# Shaping a minibinder for a STAS domain protein

The target is a STAS domain-containing protein from Hymenobacter.

Target sequence: MNKPLTIHAGGHRGCLGLSLRGSCTTPADVAQLEQATRRLLASHPTRLWVDCQQLLEVSASGQRTLLRTESLARAAGVVCYWCGLSAHVLSQLATSGLQQLLQLRSAAEFEGPRYILPE

Starting binder sequence: QEEYEEEDREEEIREMAEIALLAFYERARERAERMKRYLKKGGDDDFSDFLKEFIKEFIRFFRKFMRIIRRAR

Modelled complex:
């Protein structure tokens, strides 16, 4: 049914990124994203690049986790860029208005480590 | 069985409403912090623009919030 969430994280010297793939719908998916976010923020970057090209679906709890990621970054003084969100996921976020909080970019505008991106 | 599905739906609606509220709150707080910096420069017109924008955003949030809540009924 839903593809479980997998996360590829990487980067160095202020070029940190996450690549989210699959669905963010279960408690395990939620915990995985929060752990990855906290790990990257612990290195005190100025910017975090989140590739969402293969993010297929977010449940209500998935949306809460995206909000939590954004909030944690803001509290740490980190600017978070959300790249390549599909029209489908954007429509899911629009039901709550969460997309208005996020700094959205196209997939081509991703400036994180390119080796974490899907082929 | 049906009772479990009703409780799950009610929880999801509450969660969606909370997300909408928190997203609005975070955006409003960010705008307020920006306005505080502008007011140090003595710009009274900047406060009027801030208030107009806040009211516009609040109305948009309120409509969205009510749509979420009404789906529970």
């Amino acid at each position: 049914m839903n593809k479980p969430l997998t996360i590829h994280a990487g980067g160095h010297r202020g070029c940190l990124g996450l690549s989210l793939r699959g669905s963010c719908t279960t408690p395990a998916d939620v915990a995985q994203l929060e752990q990855a976010t906290r790990r990257l923020l612990a290195s005190h970057p100025t910017r975090l690049w989140v590739d969402c090209q293969q993010l297929l679906e977010v449940s209500a709890s998935g949306q809460r986790t995206l909000l939590r990621t954004e909030s944690l970054a803001r509290a740490a003084g980190v600017v978070c860029y959300w790249c390549g969100l599909s029209a489908h996921v954007l429509s899911q976020l629009a039901t709550s208005g969460l997309q208005q909080l996020l700094q959205l970019r196209s997939a081509a505008e991703f400036e994180g480590p390119r080796y974490i991106l899907p082929e | 069985q049906e009772e479990y599905e009703e409780e799950d739906r009610e929880e999801e609606i509450r969660e969606m409403a909370e997300i909408a509220l928190l997203a609005f709150y975070e955006r409003a707080r960010e705008r307020a912090e920006r306005m505080k910096r502008y007011l140090k420069k003595g710009g009274d017109d900047d406060f009027s623009d801030f208030l107009k924008e806040f009211i516009k955003e609040f109305i948009r949030f309120f409509r969205k919030f009510m749509r979420i809540i009404r789906r529970a009924r």

All structures and outcomes here come from computation, and none has been measured in an experiment.

## The binder's first helix, opposite target R74, S96 and L67

Problem: With the starting binder as the reference, what does mutating E to K at position 30 do?

Solution: Predicted affinity falls. Binder E30, in the first helix, forms a salt bridge with target R74, and the mutant has no reliable modelled pose. Lysine probably turns that attraction into repulsion. The reference changes only when a design beats it, so this mutation is dropped.

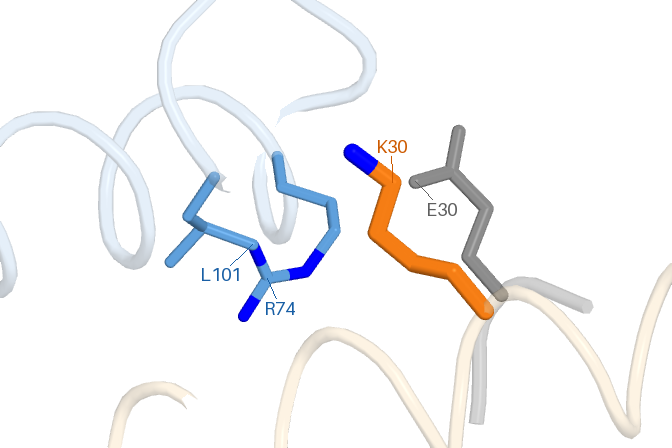
E to K at position 30, with the old side chain gray, the new one orange, and target R74 and L101 blue. Each close-up shows one of several predicted models, with close polar atoms joined by dashes; only those that persist from model to model count as bonds in the text.

Problem: How does A to D at position 20 fare?

Solution: It underperforms in silico. The binder's small A20 rests against target S96, whereas the mutant cannot be placed with confidence. Aspartate may pay a price for shedding water in this spot.

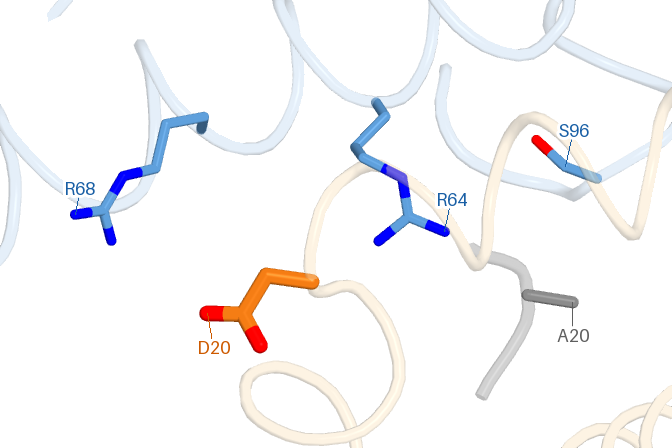
A to D at position 20, overlaid on the reference pose, with target R64, R68 and S96.

Problem: What about A to N at position 20 together with E to K at position 30?

Solution: Predicted affinity falls sharply. The original residues meet target S96 and R74, and the new contacts are uncertain. This design does worse than K30 alone, suggesting that asparagine adds a cost in this particular sequence.

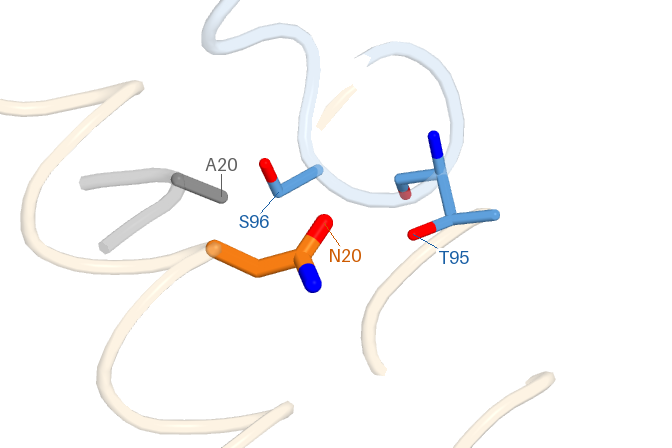
A to N at position 20, beside target T95 and S96.

Problem: A design combines I to V at position 19, L to G at position 22 and E to A at position 57. What follows?

Solution: By the model, it is much less likely to bind, and no clear pose emerges. Binder I19 lies against target Q63, R64 and S96, and binder L22 against target L67, while E57 in the binder's second helix has no stable contact. Glycine removes a nonpolar side chain and tends to loosen helices, making it a plausible but unproven culprit.

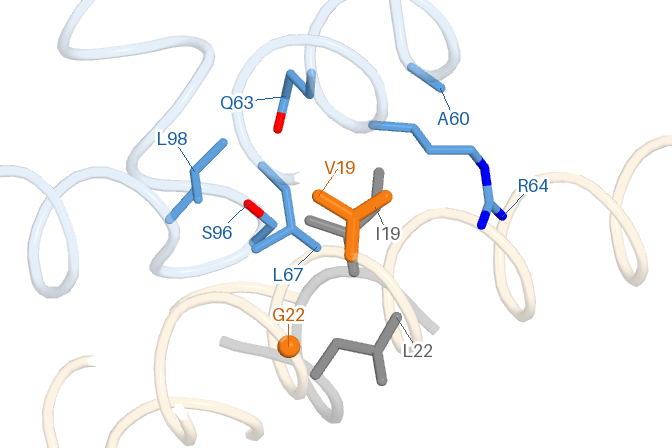
I to V at position 19 and L to G at position 22, overlaid on the reference pose, with target Q63, R64, L67 and S96.

Problem: What comes of E to R at position 10 plus R to A at position 27?

Solution: Predicted affinity drops, and the pose is unresolved. Binder E10 has no lasting contact, but R27 leans on target Q100 and L101 and hydrogen-bonds to the Q100 backbone. Alanine lacks that reach, which may explain the pair's result.

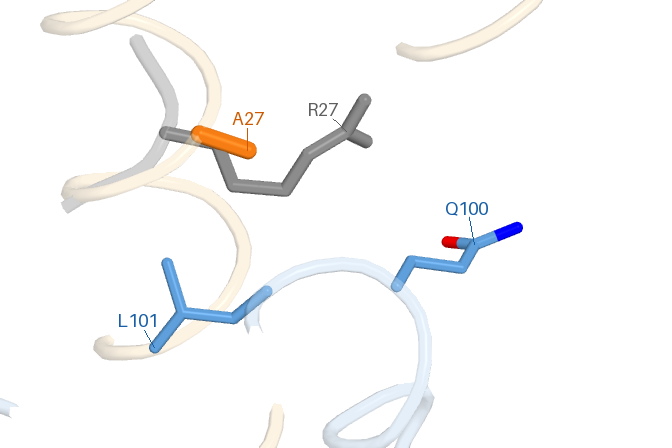
R to A at position 27, with target Q100 and L101.

Problem: How does the binder respond to L to R at position 22 and E to S at position 26?

Solution: It underperforms badly in silico, with no dependable pose. Binder L22 and E26 cover target L67 and L101, respectively. A charged arginine beside the first leucine and a short serine beside the second probably match this nonpolar surface poorly.

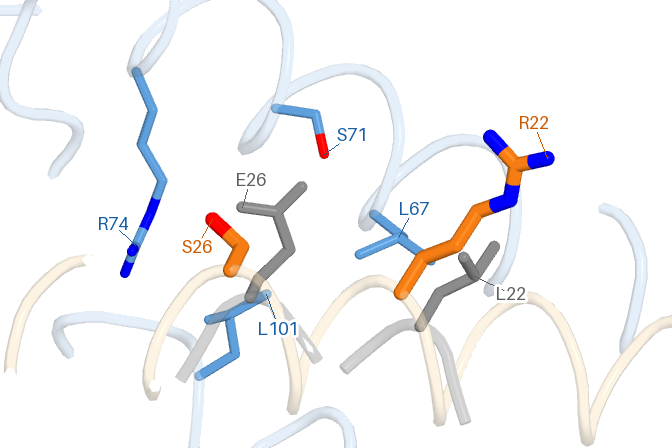
L to R at position 22 and E to S at position 26, overlaid on the reference pose, with target L67, S71, R74 and L101.

Problem: What results from A to N at position 20, E to K at position 30 and R to E at position 60?

Solution: The model finds binding far less likely and leaves the pose uncertain. Binder A20 and E30 meet target S96 and R74, while binder R60 only grazes target Q100. The first two mutations already give a large loss together, so the third cannot be assigned any blame.

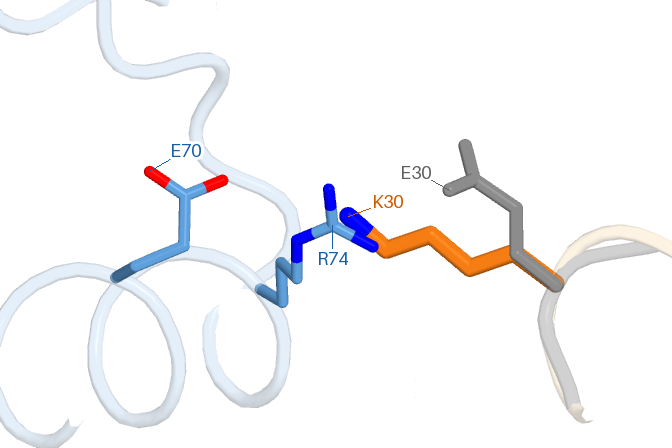
E to K at position 30, overlaid on the reference pose, with target E70 and R74.

## The patch around target A60 and R64

Problem: What is the effect of E to K at both positions 12 and 15?

Solution: Predicted affinity falls steeply. Binder E12 touches target A60, and binder E15 sits against target A60, S61 and R64, forming a salt bridge with the arginine. The mutant has no trustworthy pose, but repulsion from target R64 is a reasonable inference.

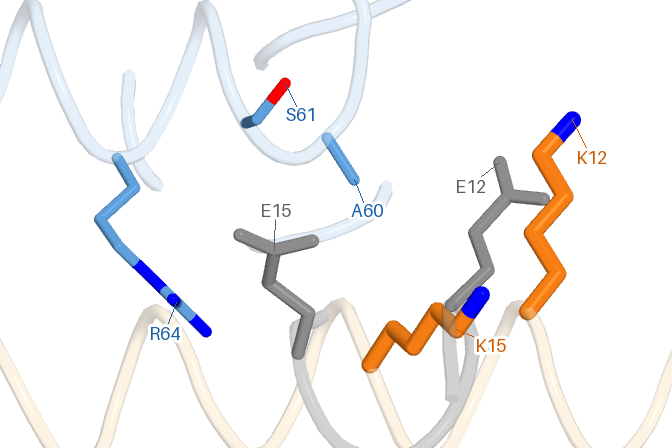
E to K at positions 12 and 15, with target A60, S61 and R64.

Problem: Consider E to M at position 15, E to Q at position 18 and R to K at position 27. How does this design compare?

Solution: It greatly underperforms the reference in silico, and its contacts cannot be assigned. Binder E15 and E18 pair with target R64, and neutral replacements cannot keep those salt bridges. Lysine may also miss the hydrogen bond from binder R27 to the target Q100 backbone.

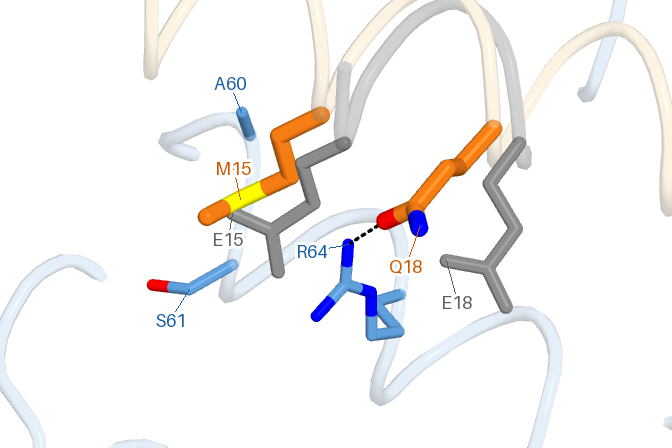
E to M at position 15 and E to Q at position 18, with target A60, S61 and R64.

Problem: What happens with E to R at position 12, A to V at position 23 and I to T at position 68?

Solution: The design is less likely to bind, by the model, and lacks a settled pose. Binder E12 meets target A60, binder A23 meets target L98, and binder I68 brushes target T95 and S96. Branched valine might crowd the site, though its effect is not isolated.

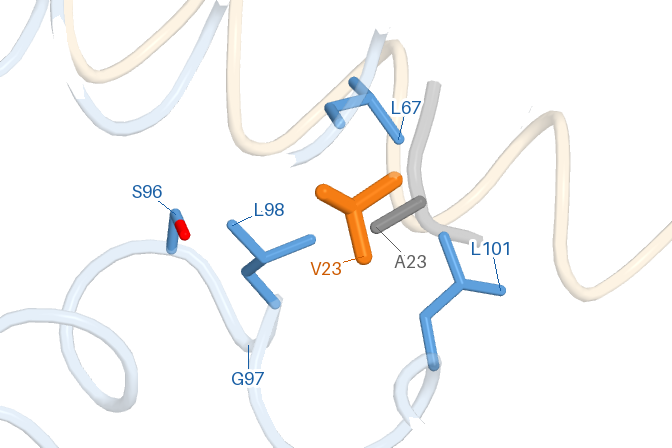
A to V at position 23, with target L67, L98 and L101.

## The target stretch from A94 to L101 and its neighbors

Problem: What does K to Y at position 64 do?

Solution: Predicted affinity declines. From the binder's second helix, K64 lies along target T95, S96 and G97 and hydrogen-bonds to the target A94 backbone. The mutant's placement is unclear, but a bulky, rigid ring may fit poorly where a flexible chain lies.

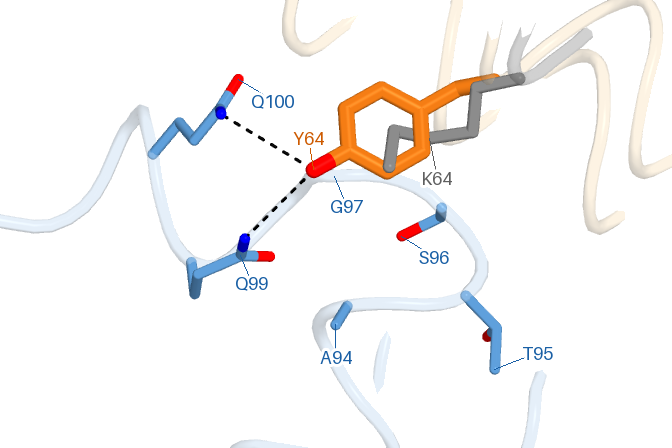
K to Y at position 64, with target A94, T95, S96 and G97.

Problem: How does E to Y at position 26 combine with E to S at position 30?

Solution: Predicted affinity holds about level. Binder Y26 keeps the glutamate's contact with target L101 and also reaches target S71. Binder S30 replaces the salt bridge to target R74 with a hydrogen bond. Added packing may offset the lost charge pairing, and neither mutation is kept.

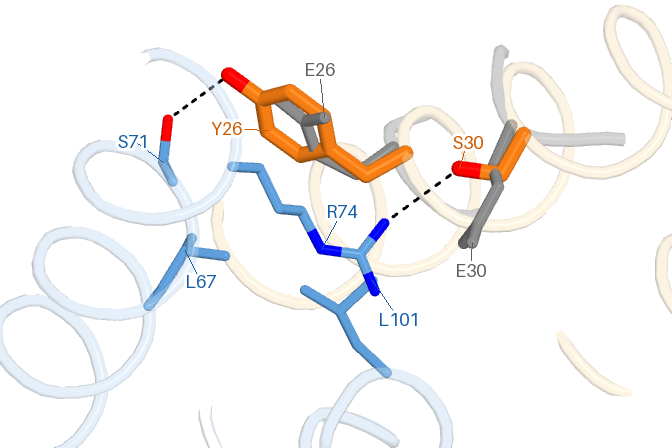
E to Y at position 26 and E to S at position 30, with target S71, R74 and L101.

Problem: A design carries M to L at position 16, D to R at position 44 and K to L at position 64. How does it fare?

Solution: It outperforms the starting binder in silico and becomes the reference, with all three mutations. Binder M16 touches target A60, Q63, T95 and S96, of which L16 keeps only A60. Binder L64 retains only target S96, losing the lysine's backbone hydrogen bond, and loop position 44 has no steady contact before or after. These contacts do not explain the gain, although leucine's preference for helices might contribute.

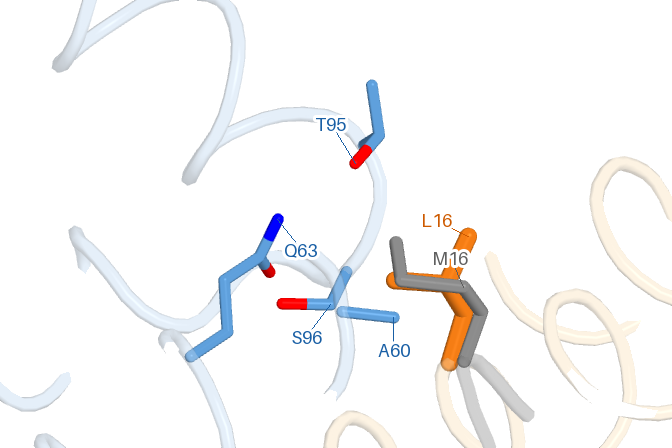
M to L at position 16, with target A60, Q63, T95 and S96.

Problem: On this reference, what follows from E to Y at position 18, A to T at position 20 and A to G at position 23?

Solution: Predicted affinity plunges, and no convincing pose remains. Binder E18 forms a salt bridge with target R64, binder A20 now just skims target S96, and binder A23 rests on target L101. Losing the charge pair could matter, as could replacing helix-favoring alanines with threonine and glycine.

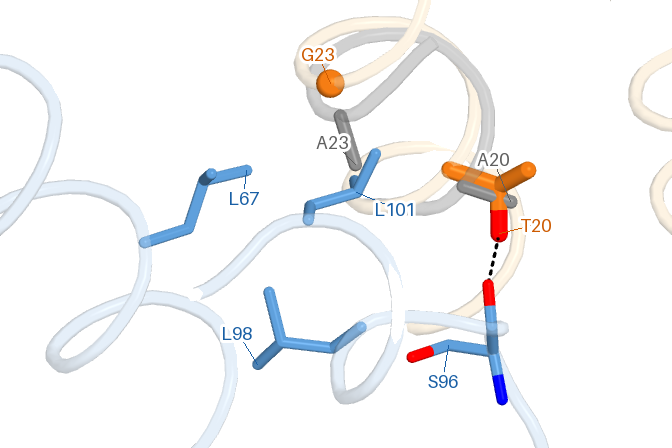
A to T at position 20 and A to G at position 23, with target S96, L98 and L101.

Problem: What about L to N at position 16 alone?

Solution: Binding becomes much less likely, by the model. Binder L16 sits against target A60, while the mutant's contacts are undetermined. Since methionine and leucine are both accommodated here, the site probably prefers a sizable nonpolar side chain to a short polar one.

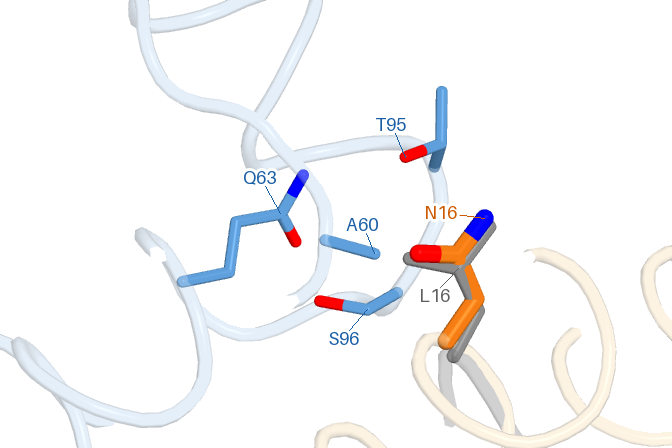
L to N at position 16, overlaid on the reference pose, with target A60, Q63, T95 and S96.

Problem: What results from I to V at position 19 with A to N at position 20?

Solution: Predicted affinity rises, and both mutations enter the reference. Binder V19 keeps the isoleucine's contacts with target Q63, R64 and S96 and adds target L67 and L98. Where alanine hardly reaches target S96, binder N20 presses against it and hydrogen-bonds to its backbone. Binder E15 also gains a hydrogen bond to the target S61 backbone.

The smaller valine may let the helix settle so that the asparagine's amide can donate a hydrogen bond, which a charged aspartate side chain cannot do. Each mutation also appears in earlier designs that underperform, so their value seems to depend on the surrounding sequence.

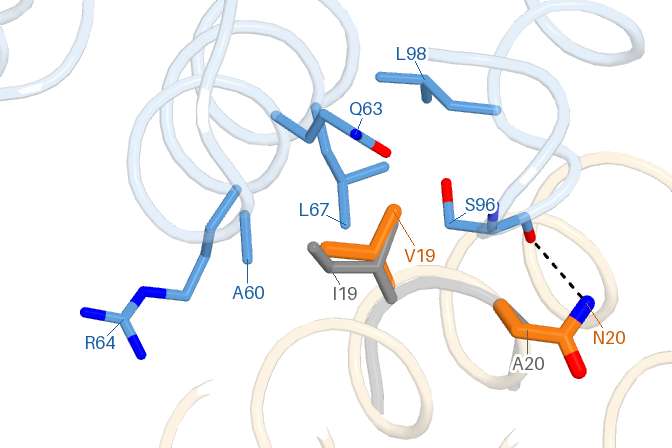
I to V at position 19 and A to N at position 20, with target Q63, R64, L67, S96 and L98.

## The flanks at target L101 and R64

Problem: How does E to L at position 26 compare with the reference?

Solution: It outperforms in silico and becomes the new reference. Binder E26 hydrogen-bonds to target S71 and touches target L101, whereas L26 nestles against both. Nonpolar packing beside a leucine is apparently worth more than that hydrogen bond. Elsewhere, binder E12 gains contact with target A60, binder F61 meets target G97, and binder R60 hydrogen-bonds to target Q100, while binder L64 leaves target S96.

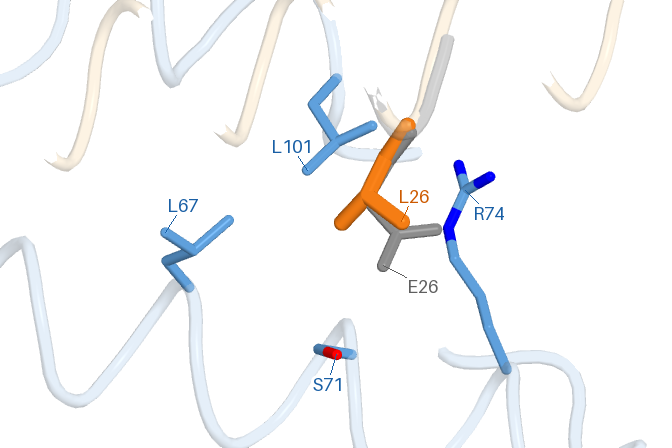
E to L at position 26, with target L67, S71, R74 and L101.

Problem: What does R to L at position 27 do?

Solution: Predicted affinity barely moves, so the reference stands. Binder L27 still lies against target Q100 and L101 but loses the arginine's hydrogen bond to the Q100 backbone. Binder R60 adds packing against target Q100. The hydrogen bond thus seems dispensable here when packing is preserved.

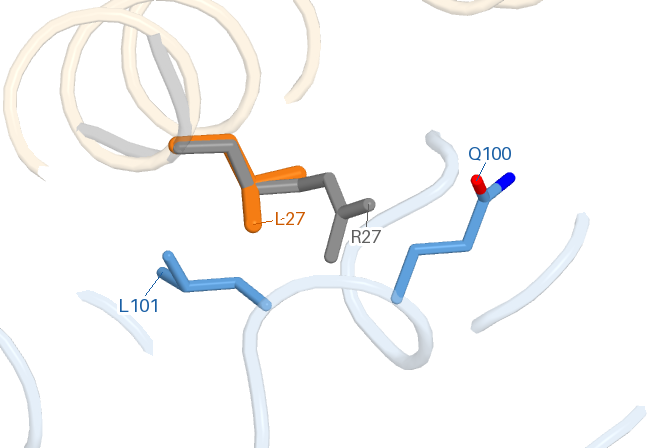
R to L at position 27, with target Q100 and L101.

Problem: What comes of E to I at position 15 with E to K at position 30?

Solution: The design is about as likely to bind, by the model, and is not adopted. Binder I15 touches target A60 and R64 but loses the glutamate's salt bridge and its hold on target S61. Binder K30 merely grazes target R74, the glutamate's salt-bridge partner.

Binder R27 shifts its hydrogen bond from the backbone to the side chain of target Q100, and binder R60 loses its own. Binder L64 regains target S96, while binder V19 leaves target Q63. The contacts do not readily explain why K30, harmful in the starting binder, is tolerated in this design.

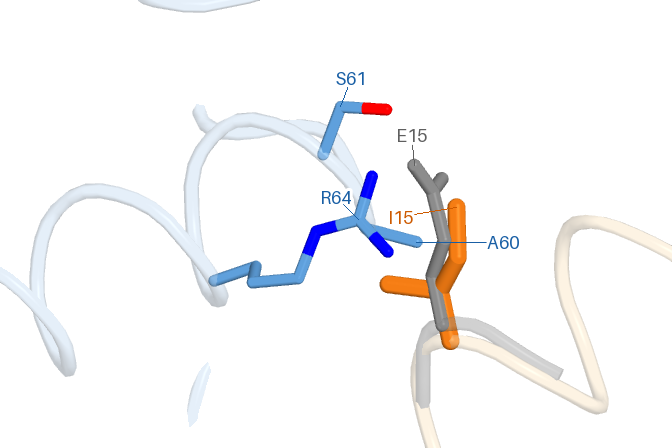
E to I at position 15, with target A60, S61 and R64.

## The whole interface

The best design far outperforms the starting binder in silico and has a confidently predicted interface. It carries M to L at position 16, I to V at position 19, A to N at position 20, E to L at position 26, D to R at position 44 and K to L at position 64.

Final binder sequence: QEEYEEEDREEEIRELAEVNLLAFYLRARERAERMKRYLKKGGRDDFSDFLKEFIKEFIRFFRLFMRIIRRAR

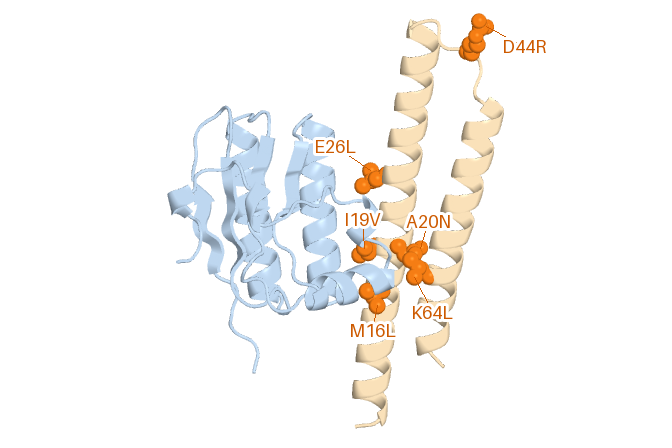
The final complex, with the target pale blue, the binder pale orange, and side chains that differ from the start as orange spheres.

The predictions favor a binder whose first helix presents a largely nonpolar face: L16 against target A60, V19 against target L67 and L98, L22 against target L67, and A23 and L26 against target L101. Alongside binder V19, they favor an asparagine at position 20 that bonds to the target S96 backbone. The binder's second helix adds R60 and F61 near target Q100 and G97.

At the flanks, the favored design pairs glutamates at positions 15 and 18 with target R64 and one at position 30 with target R74, although positions 15 and 30 tolerate change in some combinations. Position 27 accepts arginine or leucine against target Q100 and L101.

The predictions discourage asparagine at position 16 and, in the starting binder, aspartate at 20, lysine at 30 and tyrosine at 64. Less certainly, since the mutations come in groups, they argue against glycine at 22 or 23, arginine at 22, alanine at 27, and lysines at 12 and 15 near target R64.